Designing a small binder for sigma-24

A phenylalanine sits just ahead of a run of arginines on one helix of the target, a sigma-24 subunit of RNA polymerase from an unclassified Nitrospirota bacterium. That ring and its charged neighbours belong to the site covered by a helical minibinder of 63 residues. Every structure and binding effect described here is computed, and none is measured.

The target sequence is: MAPEERDLVRAARSGDDDAFGRLVEKTQSRLVRLIRGIVRDDDEAMDLVQETYIKAHRSLDTFREGSAFGTWLHRIGVNAAIDHLRKRSAFSPASLEDAGSWEGGGEDPAGTSGRPTPDRLLEGEEAGKAIRRALESMPPEHKATILLRELEGLSYDEIAEITGAAVGTVMSRLFYVRRKLRDALREHR

The starting binder is: QKEELTDEIFELIDKFVALYYPADFSEDKDDKEILKKKLKEAEKILYKALEIEDDLDKKFKKK

Folding the sequences together gives this model.
Amino acid sequence: MAPEERDLVRAARSGDDDAFGRLVEKTQSRLVRLIRGIVRDDDEAMDLVQETYIKAHRSLDTFREGSAFGTWLHRIGVNAAIDHLRKRSAFSPASLEDAGSWEGGGEDPAGTSGRPTPDRLLEGEEAGKAIRRALESMPPEHKATILLRELEGLSYDEIAEITGAAVGTVMSRLFYVRRKLRDALREHR
Amino acid sequence: QKEELTDEIFELIDKFVALYYPADFSEDKDDKEILKKKLKEAEKILYKALEIEDDLDKKFKKK
Repeated sequence: MAPEERDLVRAARSGDDDAFGRLVEKTQSRLVRLIRGIVRDDDEAMDLVQETYIKAHRSLDTFREGSAFGTWLHRIGVNAAIDHLRKRSAFSPASLEDAGSWEGGGEDPAGTSGRPTPDRLLEGEEAGKAIRRALESMPPEHKATILLRELEGLSYDEIAEITGAAVGTVMSRLFYVRRKLRDALREHR
Repeated sequence: QKEELTDEIFELIDKFVALYYPADFSEDKDDKEILKKKLKEAEKILYKALEIEDDLDKKFKKK
């Protein structure tokens, strides 16, 4: 942890709200990007970001300075986002089966019959849409895992800590996601 | 040889995800346009690698 960040954490722990505000300024862009990637709704994402900072502020005395503040913050935010998605899914029977039974069968739930012929300018966006659809159909933990890896560049150990999973589970989730995305791209062509 | 190609395809998919999400959420018009150009080039490379994998799968299955 950088010396400036350590000083801000110590000041914030002592009740300095301006120091906590500076920690927010230093971390907000990455946290917002990550949470928006997970929940895919701007209003829900901003509510979860606010919730994350409230929890972080109240739990600041439990933060251990041997770790980066941003990593600790992301653990709180990712868990809040996953819990949020699970609660949203728990009120839909189809969503419960998606979490447990999604095998990547090649069927596109959005339906592809009648798809407009893409022009050259839109080819990149069509592959991106296929990737997005596939990621949105995955369990929240799988989506969070690939986003932590690719957006934040975290190690497998860091992702395991954040998601509360064994490293082997992180590795199998990444492999599953990559396979599903490859299959989705093959079908989209 | 197929394992190396699969690893390469997974790396390309990872790069695509890393480009797509910032481009989708960016509010900066110039930044978004730069990311879209990178995304289009990554897509070409990825689809070429997928074609090679498909051809290898067909070749080995015919034998």

The binder's first helix runs past the target's Phe175, Arg178 and Glu150, while its second faces Leu185 and Arg186. Each trial changes the running best and is compared with it.

Does changing the binder's phenylalanine 16 to tyrosine weaken or strengthen binding? Neither; predicted binding is steady, and the starting design stays. Both rings lie against the target's Ala127, Gly128 and Ile131 from the first helix. The added hydroxyl forms a hydrogen bond to the backbone of Gly128, perhaps only repaying the cost of leaving water.

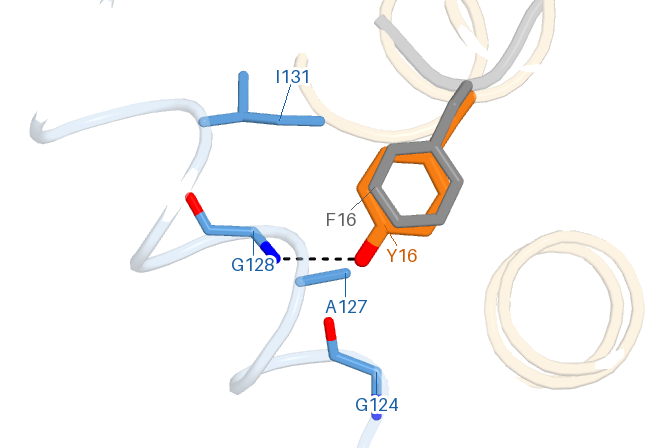
Phenylalanine 16 to tyrosine beside the target's Ala127, Gly128 and Ile131, with the old side chain gray, the new one orange and target residues blue. Here and below, any dashes link polar atoms that lie close in one sampled model; the discussion ignores those that don't recur across predictions.

What happens to affinity when isoleucine 45 to glutamate is introduced into the second helix? Predicted affinity rises, and this becomes the running best. Neither side chain makes lasting contact with the target, so direct contacts do not explain the gain. Elsewhere, small adjustments bring the binder's Val17 against the target's Glu150 and its Leu50 against Leu185, which suggests an indirect effect.

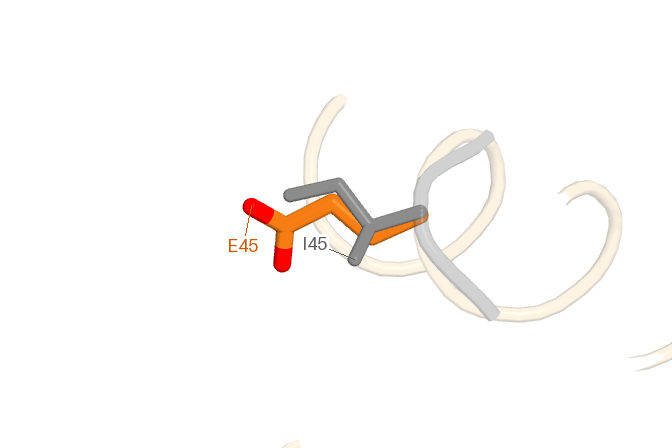
Isoleucine 45 to glutamate, with no target residue near enough to draw.

Does the variant with isoleucine 13 to methionine and aspartate 14 to arginine enhance binding? No, it greatly reduces predicted binding and is dropped. In the first helix, Ile13 rests on the target's Leu181 and Arg182, and Asp14 forms a salt bridge with Arg178. The variant cannot be placed reliably, so its contacts are unknown. Putting a positive charge beside Arg178 is a plausible cause, but the methionine may share the blame.

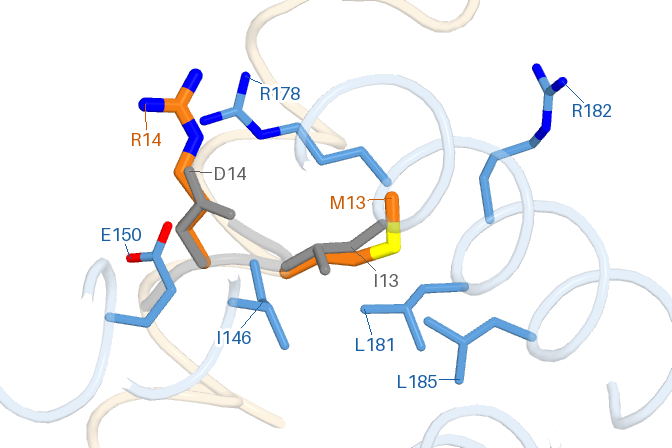
Isoleucine 13 to methionine and aspartate 14 to arginine near the target's Glu150, Arg178, Leu181 and Arg182.

Could phenylalanine 10 to lysine, with isoleucine 13 to alanine, boost affinity? No, binding is predicted to fall sharply, and again no trustworthy arrangement of the complex emerges. The binder's Phe10 normally lies against the target's Phe175, Arg178 and Arg179, whose ring and flat charged groups suit an aromatic partner. Lysine probably meets repulsion there, while alanine is likely too short to fill the space Ile13 leaves.

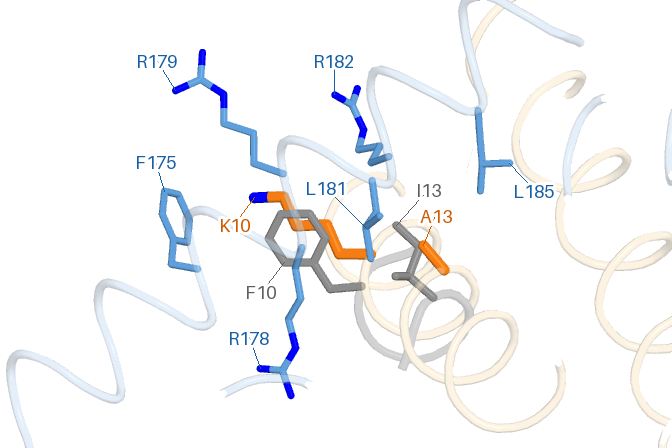
Phenylalanine 10 to lysine and isoleucine 13 to alanine near the target's Phe175, Arg178, Arg179 and Leu181.

Do phenylalanine 10 to tyrosine, tyrosine 20 to asparagine and aspartate 54 to serine leave the target bound more firmly than the running best does? No, less firmly in the prediction, so none is kept. Tyr10 retains the old ring's contacts and adds the target's Arg182. Asn20 still hydrogen-bonds to the target's Arg132 but no longer covers Gly128, and Ser54 gives up a salt bridge to Arg186. These losses look the likelier causes, though no change is tested alone.

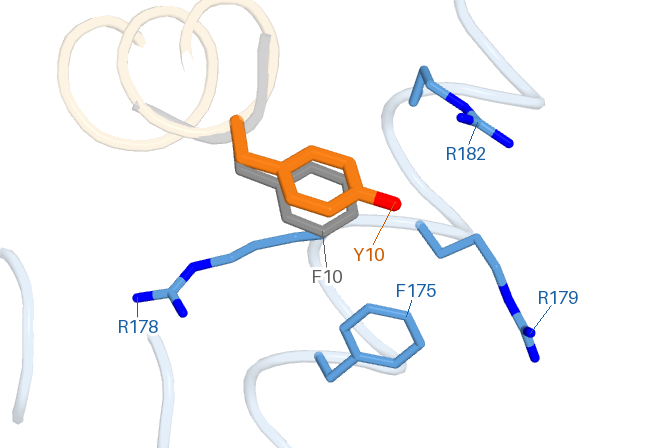
Phenylalanine 10 to tyrosine among the target's Phe175, Arg178, Arg179 and Arg182.

Do phenylalanine 25 to leucine and glutamate 51 to aspartate weaken or strengthen binding? They strengthen it in the model, and both are carried forward. At the end of the first helix, Phe25 touches the target's Arg33, Arg36 and Gly37; leucine keeps only Arg36 but gains a backbone hydrogen bond with it. On the second helix, Glu51 has no stable partner, whereas the shorter aspartate forms a salt bridge with the target's Arg189. Either new interaction could account for the gain.

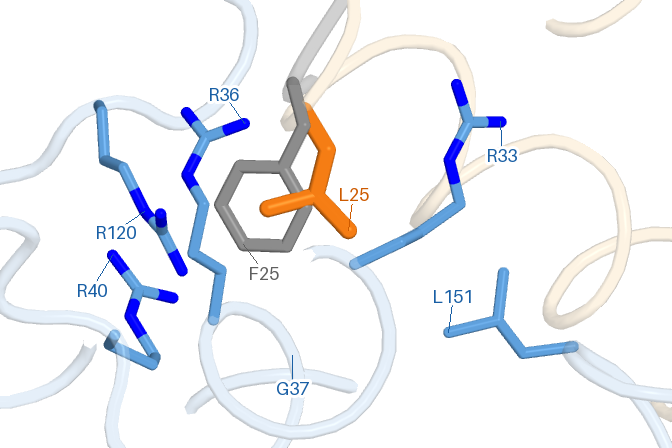
Phenylalanine 25 to leucine near the target's Arg33, Arg36 and Gly37.

What happens to affinity with phenylalanine 10 to methionine, glutamate 53 to asparagine and aspartate 57 to glycine? Computed affinity falls steeply, and the running best stands. Of the ring's partners on the target, Met10 keeps only Arg178. The binder also loses the salt bridges from Glu53 to Arg182 and Arg186, and from Asp57 to Arg186. Packing and charge pairing suffer together, so their shares cannot be separated.

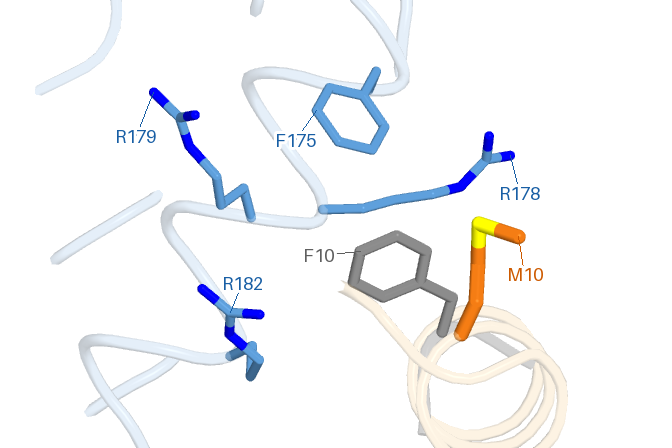
Phenylalanine 10 to methionine beside the target's Phe175, Arg178, Arg179 and Arg182.

Does the variant with phenylalanine 10 to asparagine, leucine 25 to lysine and tyrosine 47 to arginine enhance binding? No, predicted binding is much reduced, and the variant is set aside. Asn10 reaches only the target's Arg178. Arg47 stays against the target's Arg189, a like charge, but loses the tyrosine's packing and hydrogen bond at Ala127. Lys25 gains a salt bridge to the target's Asp42, yet the whole binder shifts, and that gain seems too little to offset the loss of both rings.

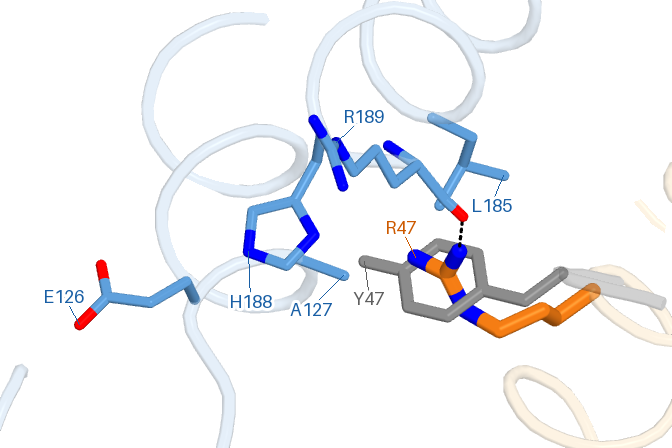
Tyrosine 47 to arginine near the target's Ala127, Leu185 and Arg189.

Could aspartate 14 to histidine, alanine 18 to histidine and proline 22 to methionine boost affinity? No, a large drop is predicted, and they are discarded. Both histidines hydrogen-bond to the target's Glu150, His18 through that residue's backbone, and Met22 touches Leu151 as proline does. What disappears is Asp14's salt bridge to the target's Arg178. That pairing may be worth more than relief from the like charge of Glu150.

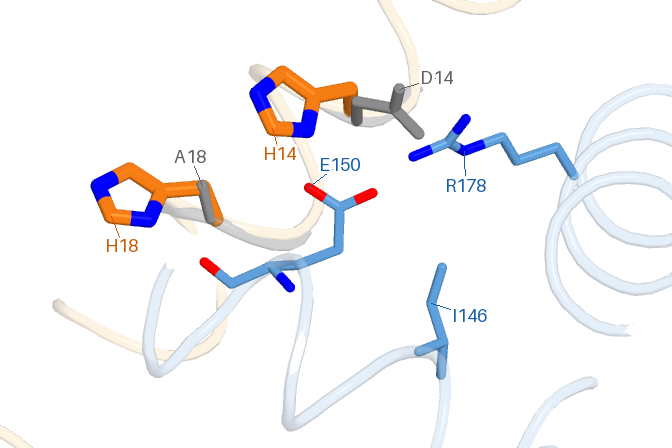
Aspartate 14 to histidine and alanine 18 to histidine near the target's Glu150 and Arg178.

Is the target held more firmly after changing tyrosine 21 to methionine, aspartate 54 to asparagine and aspartate 57 to asparagine? No, it is modelled as less firmly held, so the running best remains. In the first helix, Tyr21 spans the target's Leu135 and Leu147, while methionine reaches only Leu147. The asparagines resemble aspartate in shape but lack its charge, and the salt bridges from Asp54 to the target's Arg186 and Arg189, and from Asp57 to Arg186, vanish.

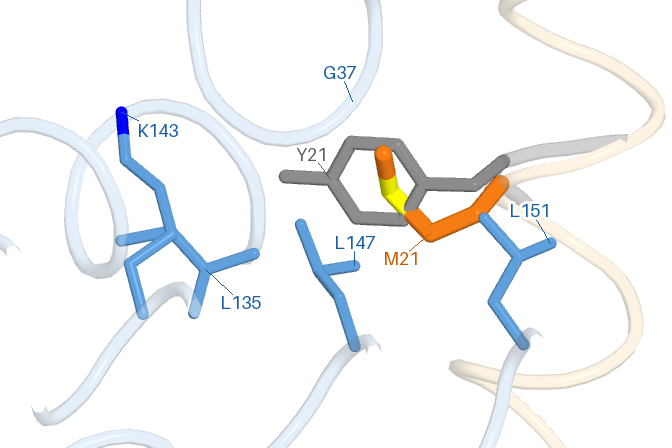
Tyrosine 21 to methionine near the target's Leu135, Leu147 and Leu151.

Do tyrosine 21 to valine, lysine 36 to phenylalanine and aspartate 51 to glutamine weaken or strengthen binding? They weaken predicted binding and are left behind. Val21 trades the target's Leu135 for Leu151 while keeping Leu147. The binder's Phe36 loses the lysine's contact with the target's Leu122, and Gln51 offers Arg189 a hydrogen bond in place of a salt bridge. Any of these could contribute.

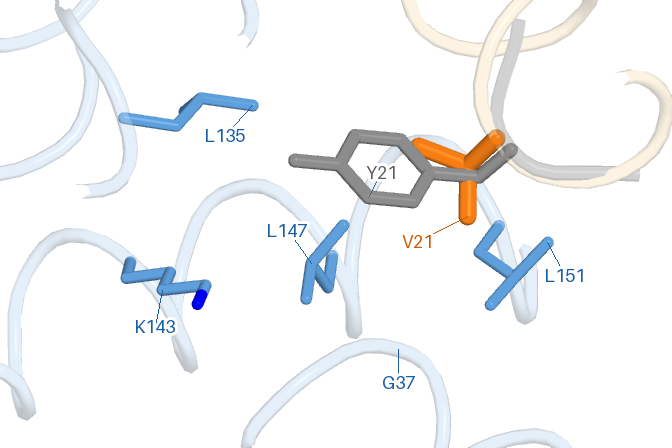
Tyrosine 21 to valine near the target's Leu135, Leu147 and Leu151.

What happens to affinity when phenylalanine 10 to glutamate and alanine 18 to histidine are introduced? Predicted affinity falls a long way, and neither is kept. Glutamate might seem a natural partner for the target's arginines, but it forms no salt bridge and only grazes Phe175. His18 again bonds to the backbone of the target's Glu150. Position 10 appears to need a broad ring more than an opposite charge, although the histidine appears in another large loss too.

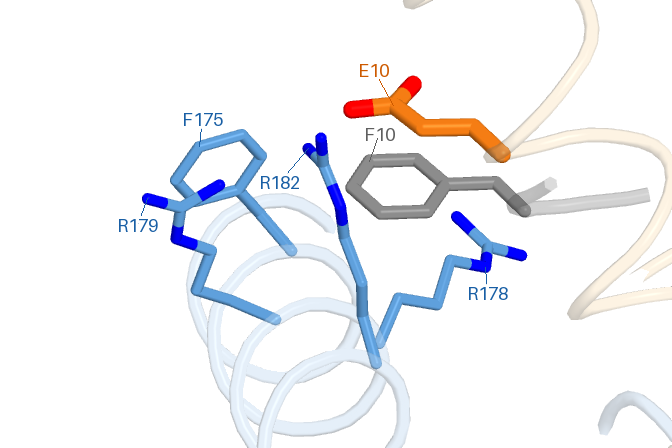
Phenylalanine 10 to glutamate near the target's Phe175, Arg178, Arg179 and Arg182.

Does the variant with alanine 18 to arginine, tyrosine 20 to leucine and alanine 23 to phenylalanine enhance binding? Yes, it enhances computed binding and becomes the running best. Arg18 keeps alanine's contact with the target's Glu150 and adds a salt bridge to it. Leu20 extends the tyrosine's packing on the target's Gly128 to Ile131 and Arg132. Phe23 loses alanine's contact with Leu122 and merely brushes Arg132, so the first two changes are the likelier contributors.

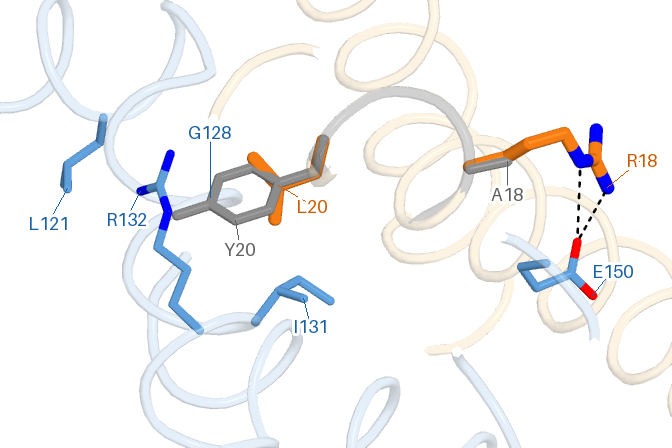
Tyrosine 20 to leucine and alanine 18 to arginine near the target's Gly128, Ile131, Arg132 and Glu150.

Could phenylalanine 16 to tyrosine boost affinity in this newer setting? No, predicted binding stays level, and phenylalanine remains. The ring keeps the same partners, and its hydroxyl again finds the backbone of the target's Gly128. Meanwhile the binder's Glu43 loses a hydrogen bond to the backbone of Ala127, so gain and loss may cancel.

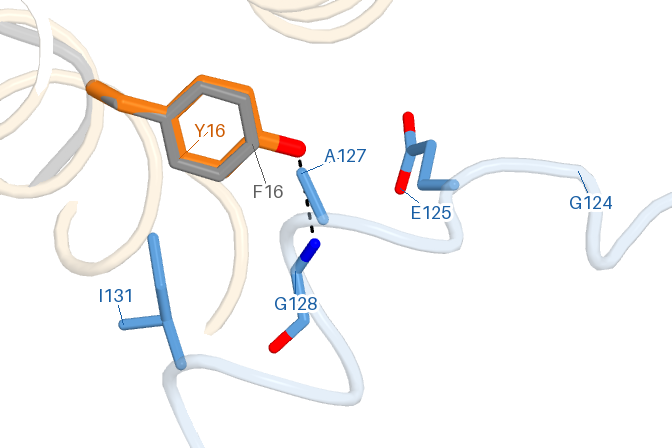
Phenylalanine 16 to tyrosine beside the target's Ala127, Gly128 and Ile131.

Do proline 22 to methionine and aspartate 24 to glutamate leave the target bound more firmly? No, about as firmly by prediction, so the running best is unchanged. Met22 has only a glancing contact with the target's Leu151, where proline sits snugly. Glu24 preserves the salt bridge to the target's Arg132 and also lies against it, so either acid seems able to serve.

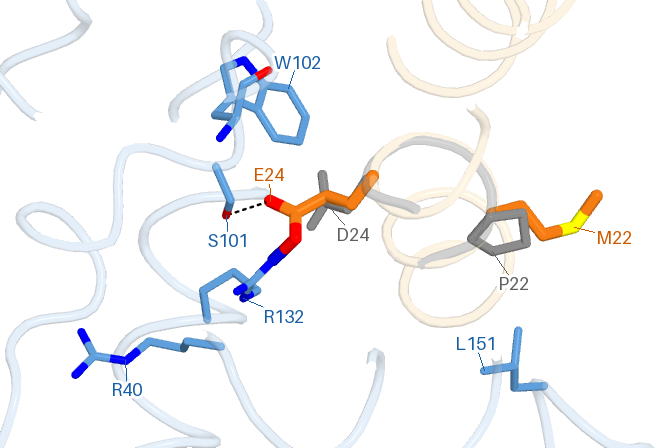
Aspartate 24 to glutamate and proline 22 to methionine near the target's Arg132 and Leu151.

Does tyrosine 21 to methionine, on its own, weaken or strengthen binding? Neither; modelled binding is steady, and tyrosine stays. Methionine keeps the target's Leu147 but lets go of Gly37 and Leu135, while the binder's Leu25 gains contact with Gly37 and Leu151. This tolerance suggests that the earlier loss involving Met21 came mainly from neutralizing Asp54 and Asp57, though the surrounding sequence now differs.

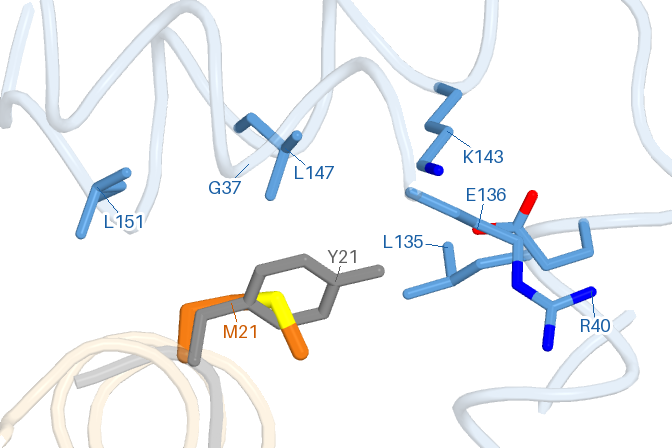
Tyrosine 21 to methionine near the target's Gly37, Leu135 and Leu147.

The best design overall carries Arg18, Leu20, Phe23, Leu25, Glu45 and Asp51. It is predicted to bind far better than the start, with a confidently modelled interface.

Its sequence is: QKEELTDEIFELIDKFVRLLYPFDLSEDKDDKEILKKKLKEAEKELYKALDIEDDLDKKFKKK

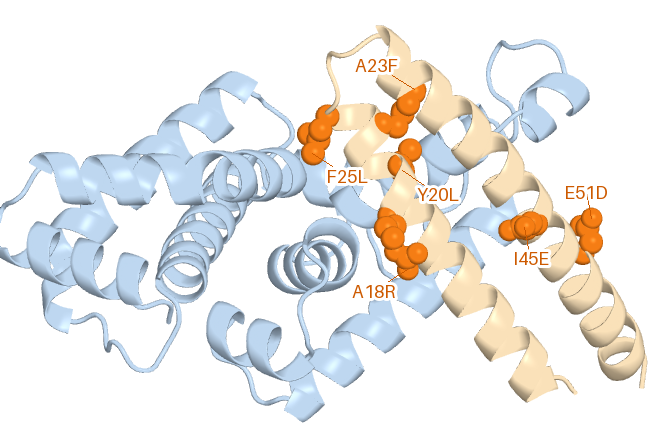
The final complex, with the target pale blue, the binder pale orange and side chains that differ from the start as orange spheres.

For this target, the predictions favor a nonpolar core bordered by matched charges, though most of the evidence comes from combined changes. On the binder's first helix, they favor an aromatic ring at position 10 against the target's Phe175 and nearby arginines, isoleucine at 13 against Leu181, and a ring at 16 with leucine at 20 over Gly128 and Ile131. Position 21 accepts tyrosine or methionine against Leu147. The preferred charges are aspartate at 14 for the target's Arg178, arginine at 18 for Glu150, and an acid at 24 for Arg132.

On the second helix, the predictions favor tyrosine at 47 against the target's Ala127, glutamate at 45 away from the interface, and acids at 51, 53, 54 and 57 facing Arg182, Arg186 and Arg189. They argue against removing the ring at 10, giving up the acid at 14 or neutralizing the acids that face those arginines, and they show no clear reward for an extra hydrogen bond at 16.